The target is the phosphocarrier protein HPr from Adhaeretor mobilis.

Target sequence: MNEPVQRTVVVTNPQGIHLRPAEQIARLAEQFESEITISHETFSVDAKSIIHVMTLAAREGVKLTLSARGPDAQEAVDALVQLVESDFVDDKSKTESMKQ

Starting binder sequence: SRQLLVFRTLSRAYSLFKAGKTEKEVRDELLSQGYSLKVARSAAENARRVFEQVNGPEDDSPNAKEKVEKGMAAMEKAVAAKIAAGEKDEDNN

Folding the sequences together gives this model.
Amino acid sequence: MNEPVQRTVVVTNPQGIHLRPAEQIARLAEQFESEITISHETFSVDAKSIIHVMTLAAREGVKLTLSARGPDAQEAVDALVQLVESDFVDDKSKTESMKQ
Amino acid sequence: SRQLLVFRTLSRAYSLFKAGKTEKEVRDELLSQGYSLKVARSAAENARRVFEQVNGPEDDSPNAKEKVEKGMAAMEKAVAAKIAAGEKDEDNN
């Protein structure tokens, strides 16, 4: 059994992980084959499900653990860390960068 | 497991909010199903928060509500399968 790749991030988004950030997380996580888990303290959810992510109810300042297990686990965690650290505000900016 | 308990009660509570129940009615229903007051209160509060976010101010994600509802159905199905396979929701002991 492979050891999972883990990173800890703090939610800095003033609105927290509400519907739109949860959708962004799930959509990104679905691009990876790895099993991806997001945890707050003792509660863990599947990052590939919008509703599971929303159940975290993570507000600004909450510490989350991102954990992935699978063939692309490192890439998955790196991508999710970047999304959280960008405060979810720049999804449109990220798309524009890819175009140009 | 605690995750099983949380997901099962959240899914049931969310369905009741979709049916137009008040938070008090949701909590009372969960109590009648045998959950503790602590679990019933927490599930009702969390489901109300999710429900409000899904049905709140305009969101330009055109399928967000549909995806959430599909995910709730899948979550309920997965929970039922785990219970049928013998997994226990420990806080219900």

Every structure and effect on binding described here comes from a prediction model, so each is a plausible estimate rather than a measurement.

## L10F and N46L

What happens when the binder takes L10F in helix 1 and N46L in helix 3? Leu10 rests against the target's Thr55, while Asn46 has no lasting contact.

The mutant is predicted to bind better and becomes the baseline. Phe10 reaches the target's Ile51 as well as Thr55, and Leu46 also meets Thr55, although binder Val50 loses Ile51. Fuller hydrophobic cover around Thr55 probably helps, but neither substitution can be credited alone.

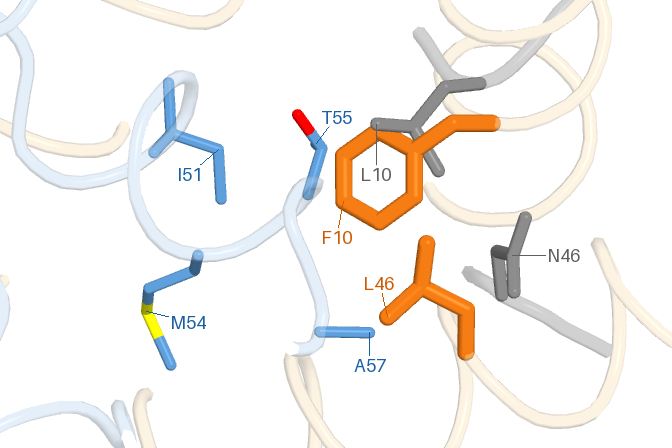
L10F and N46L, with old side chains in gray, new ones in orange, and target Ile51, Met54, Thr55 and Ala57 in blue. Each close-up shows one of several predicted models, with close polar atoms joined by dashes; the description keeps to bonds found in a majority of the models.

## V50I

Does the extra carbon of V50I matter? The binder's Val50, in helix 3, lies against the target's Met54.

The predicted effect is positive, and V50I is kept. Isoleucine holds on to Met54 and extends to the target's Thr55, which suggests that it fills space valine leaves open.

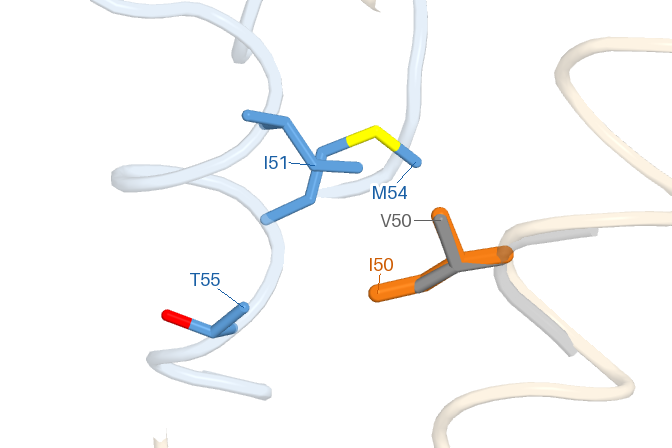
V50I beside target Ile51, Met54 and Thr55.

## D60L

How does D60L fare in the binder loop before helix 4? Asp60 makes no consistent contact with the target.

It brings a predicted gain and joins the baseline. Leu60 and binder Gln53 now both touch the target's Leu19, and sheltering that hydrophobic side chain is a likely benefit. In helix 4, the Gly71 backbone gains a hydrogen bond to target His52, while Lys67 leaves target Ile50.

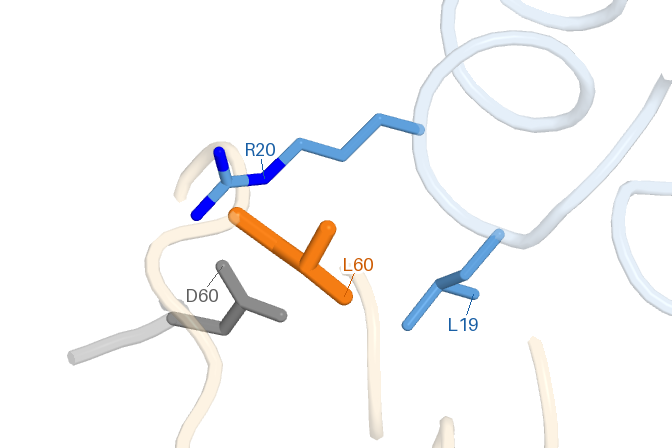
D60L with target Leu19 and Arg20.

## V6F and F10S

What if helix 1 carries V6F and F10S together? The binder's Val6 touches target Phe43, and its Phe10 covers target Ile51 and Thr55.

This mutant scores far below the baseline. Phe6 still meets Phe43, but Ser10 has no stable partner. Among other shifts, binder Phe7 moves from the target's Phe43 and Val45 to Thr55, which binder Ile50 loses. Removing the ring at position 10 plausibly leaves a hollow, though V6F may contribute.

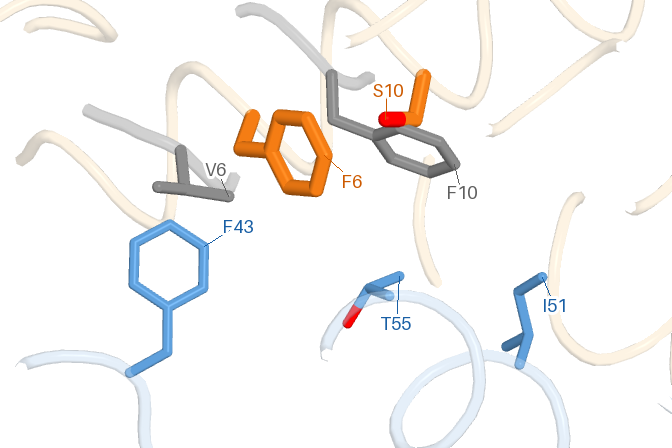
V6F and F10S near target Phe43, Ile51 and Thr55.

## I50K

What does a positive charge do in I50K? In the current baseline, the binder's Ile50 sits against the target's Ile51, Met54 and Thr55.

The result is a large predicted loss. Lysine retains only Met54, while binder Leu46 loses Thr55 and binder Phe7 loses target His52. A charged group is costly to remove from water, and this largely nonpolar patch probably offers little in return.

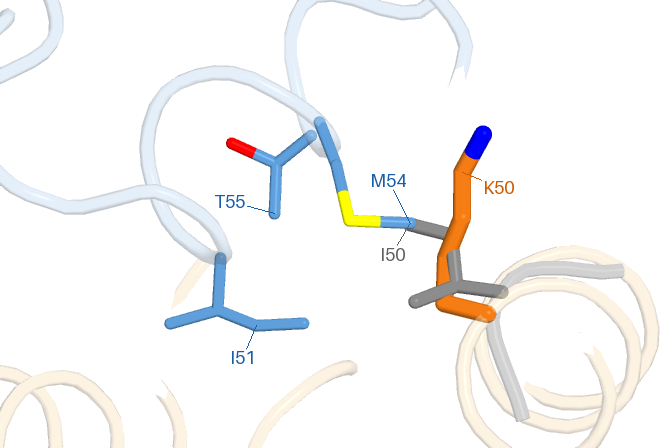
I50K next to target Ile51, Met54 and Thr55.

## I50F, Q53F and S61A

How does the binder respond to I50F, Q53F and S61A? Its Ile50 contacts target Ile51, Met54 and Thr55. Gln53, also in helix 3, touches target Leu19 and Met54 and hydrogen-bonds to the Leu19 backbone, while Ser61 in the loop hydrogen-bonds to target Glu23.

The mutant is a far poorer predicted binder. It cannot be placed reliably on the target, so there are no new contacts to interpret. Crowding by the rings and the removal of hydrogen-bonding groups are both possible causes.

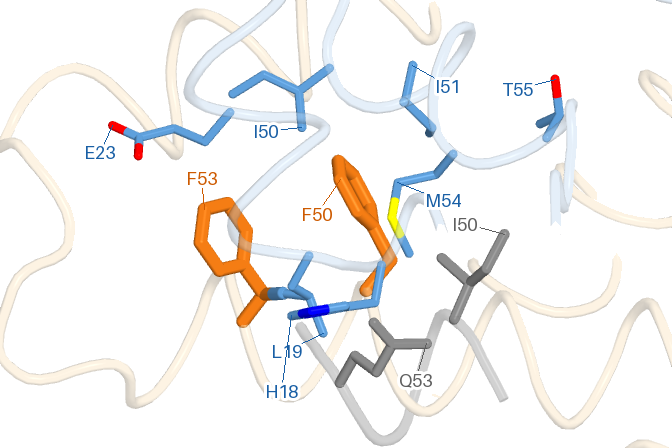
I50F and Q53F among target residues including Leu19, Ile51, Met54 and Thr55.

## F10L, S61P and K67I

What comes of combining F10L, S61P and K67I? Binder Phe10 lies on target Ile51 and Thr55, Ser61 bonds to target Glu23, and Lys67 in helix 4 forms a salt bridge with target Glu30.

The combination is predicted to bind much worse. Leu10 only grazes Thr55, Pro61 hardly reaches Glu23, and Ile67 trades the salt bridge for contact with target Ile50. Binder Phe7 again shifts to Thr55 as binder Ile50 loses it. Looser packing at position 10 and the missing polar interactions may share the blame.

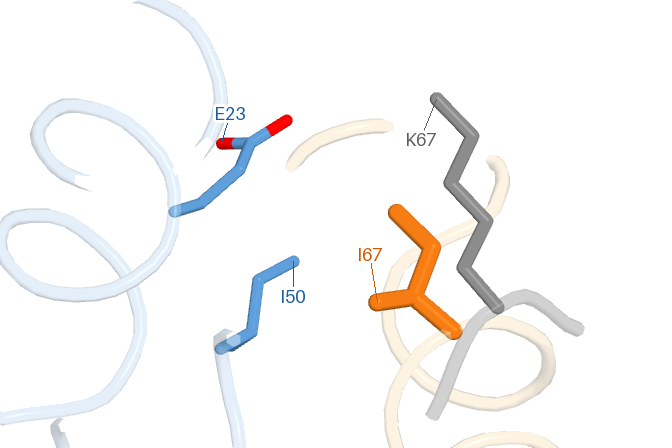
K67I with target Glu23 and Ile50, the old binder overlaid on the new pose.

## F10Y

What difference does the hydroxyl of F10Y make? The binder's Phe10 ring rests on the target's Ile51 and Thr55.

The predicted effect is strongly negative. Tyr10 keeps Thr55 but loses Ile51, and the binder's Ile50, Gln53 and Val68 lose the target's Thr55, Met54 and Ile51, respectively. The site seems to lack room or a partner for the hydroxyl, so the surrounding packing is disturbed.

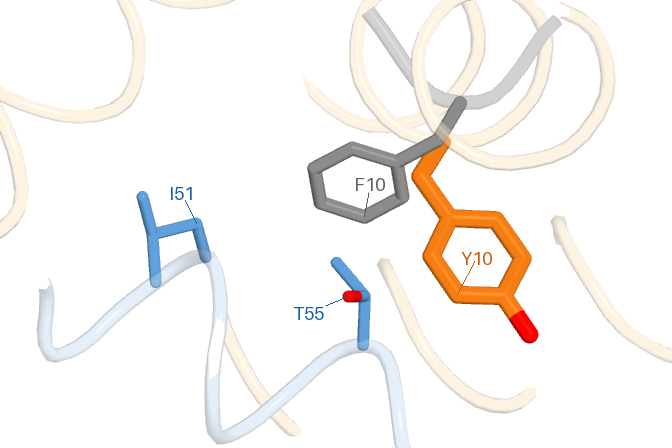
F10Y against target Ile51 and Thr55.

## Q3H

How does Q3H play out near the start of helix 1? Binder Gln3 touches target Phe43 and hydrogen-bonds to the backbone of target Ser44, both in a strand.

The mutant scores below the baseline. His3 makes the same contacts, so these do not explain the drop. The hydrogen bond from the binder's Gly71 backbone to target His52 disappears, but its role is uncertain.

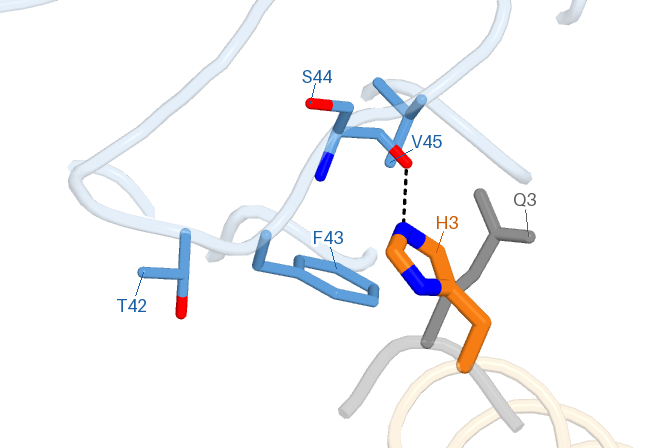
Q3H alongside target Thr42, Phe43, Ser44 and Val45.

## F10V, L46V and Q53I

What is the effect of the beta-branched substitutions F10V, L46V and Q53I? Binder Phe10 and Leu46 share target Thr55, with Phe10 also on Ile51. Binder Gln53 touches target Leu19 and Met54 and bonds to the Leu19 backbone.

Together they give a large predicted loss. Val46 still meets Thr55, but Val10 scarcely does, and Ile53 keeps only its packing against Leu19. A new salt bridge joins binder Glu45 to target Arg59, apparently too little to offset the thinner packing and lost hydrogen bonding.

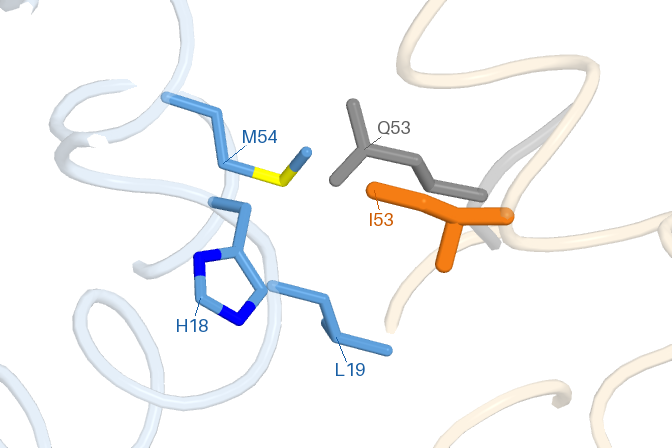
Q53I near target His18, Leu19 and Met54.

## R49Q

Does removing a charge from helix 3 with R49Q change anything? The binder's Arg49 sits close to the target's Arg59, which is also positive.

The mutant scores about level with the baseline, so Arg49 stays. Gln49 has no persistent target contact. Any repulsion between the arginines is probably mild, perhaps because water screens it.

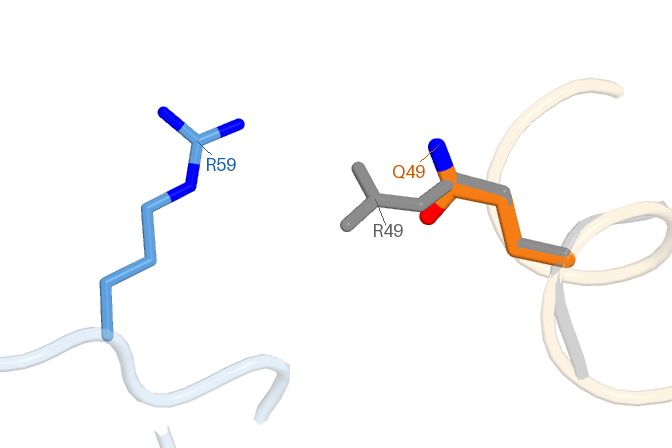
R49Q and target Arg59.

## I50R

How does arginine behave in I50R? The binder isoleucine it replaces touches the target's Ile51, Met54 and Thr55.

This is a poorer predicted binder. Arg50 lies along Met54 and hydrogen-bonds to the backbones of target Ile17 and Met54, but it gives up Ile51 and Thr55, and binder Gln53 loses its bond to target Leu19. The new bonds may partly repay the lost packing, which would explain a smaller penalty than with lysine.

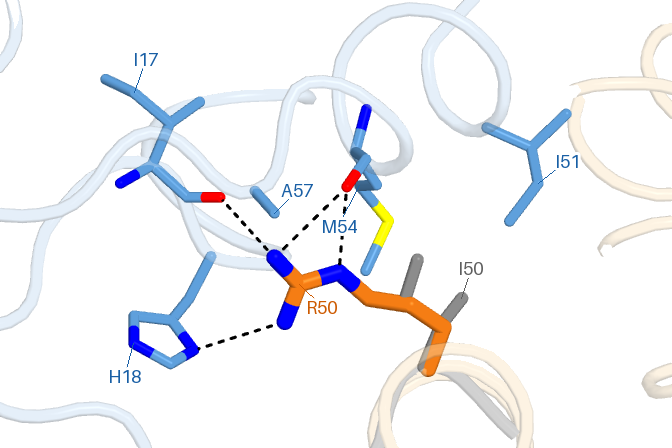
I50R with target Ile17, His18, Ile51, Met54 and Ala57, the old binder overlaid on the new pose.

## F7T, D59E and M72F

What follows from F7T in helix 1, D59E in the loop and M72F in helix 4? Binder Phe7 contacts target Phe43, Val45 and His52, Asp59 just brushes target Arg20, and Met72 leans on target Ile51.

The mutant is predicted to bind better, and all three substitutions enter the baseline. Phe72 stays on Ile51, Thr7 only skims Phe43, and Glu59 has no regular partner. Binder Gln3 adds packing against target Ser44, while the hydrogen bonds from binder Ser61 and Gly71 vanish. The contacts do not readily explain the gain. A rigid ring may suit Ile51, or a smaller residue 7 may let helix 1 settle, but neither is tested alone.

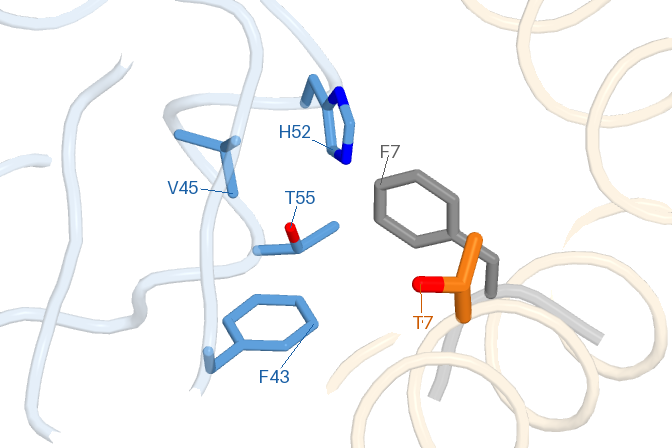
F7T with target Phe43, Val45, His52 and Thr55.

## V39T

What does V39T do in helix 3? The binder's Val39 has no sustained contact with the target.

Predicted binding is essentially unchanged, and valine is retained. Thr39 also stays clear of the target, which probably explains why. Elsewhere, binder Met75 gains target Ile51 and binder Ala64 loses target Glu23.

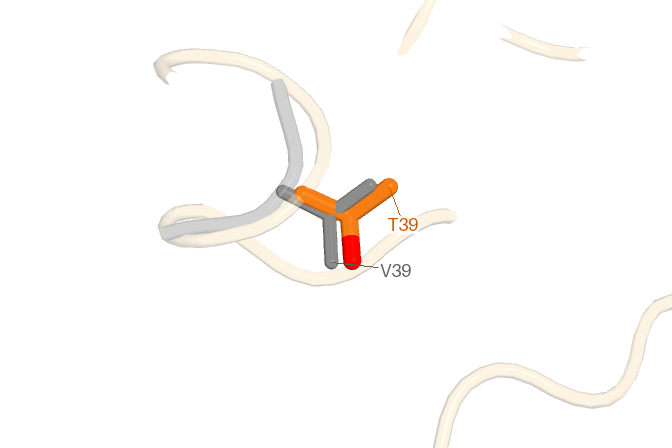
V39T, with no target residue near enough to draw.

## S42T

How does the added methyl group of S42T affect things? Binder Ser42, in helix 3, makes no lasting target contact.

The predicted effect is neutral, and the baseline stands. Thr42 finds no partner on the target either, so the methyl presumably adds nothing to the interface.

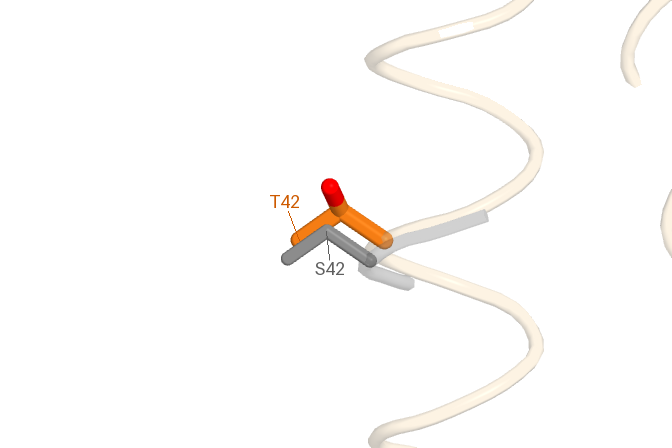
S42T, with no target residue close enough to show.

## I50G

What happens when I50G removes a side chain altogether? The binder's Ile50 spans target Ile51, Met54 and Thr55.

The mutant scores far below the baseline. Gly50 makes only glancing contact with Met54, although binder Met75 picks up Ile51. Glycine likely leaves a cavity and may also destabilize helix 3.

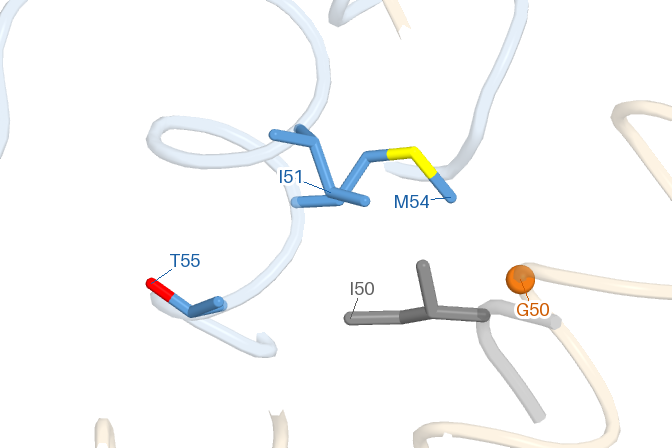
I50G facing target Ile51, Met54 and Thr55.

## L46V and M75A

How do the shorter side chains of L46V and M75A fare? Binder Leu46 touches target Thr55, and Met75 in helix 4 touches target His52.

The pair is predicted to bind much worse and is dropped. No dependable arrangement of the complex emerges. Both side chains may fall short of their partners, but their separate effects are unknown.

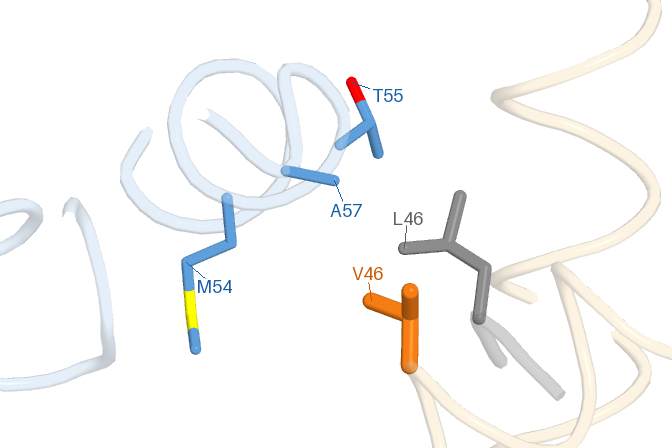
L46V near target Met54, Thr55 and Ala57.

## The resulting design

Which design comes out on top? It carries F7T, L10F, N46L, V50I, D59E, D60L and M72F, and it is a far better predicted binder than the starting sequence, with a confidently modelled interface.

Its sequence: SRQLLVTRTFSRAYSLFKAGKTEKEVRDELLSQGYSLKVARSAAELARRIFEQVNGPEELSPNAKEKVEKGFAAMEKAVAAKIAAGEKDEDNN

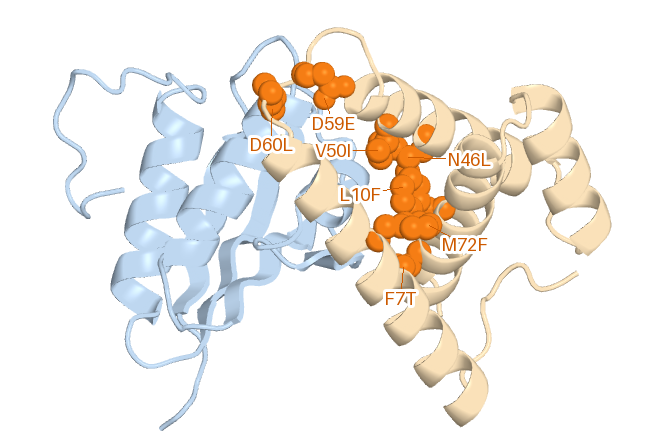
The whole final complex, with the target pale blue, the binder pale orange and side chains that differ from the start as orange spheres.

## What the target wants

What do the predictions favor? Chiefly, they favor close hydrophobic packing over the target's helical Ile51, Met54 and Thr55. The clearest evidence is at binder position 50, where isoleucine outscores valine, lysine, arginine and glycine, and at position 10, where phenylalanine far outscores tyrosine. Binder Tyr14, Leu46, Val68 and Phe72 complete this cover, with Met75 on the neighboring target His52, though their individual contributions are not isolated.

Around that core, the predictions favor leucine at binder position 60, against target Leu19, Arg20 and Glu23. The best design also keeps binder Gln3 and Gln53 for hydrogen bonds to the target backbone at Ser44 and Leu19, Val6 on target Phe43, and Lys67 paired with target Glu30. Binder position 7 need not be aromatic, at least alongside D59E and M72F, and the substitutions tried at 39, 42 and 49 make little difference.

The predictions argue against a positive charge or a missing side chain at binder position 50, tyrosine at 10 and histidine at 3. With less certainty, since the evidence comes from combined substitutions, they also disfavor shrinking binder residues 10, 46 and 75 or replacing Gln53 with a hydrophobic residue.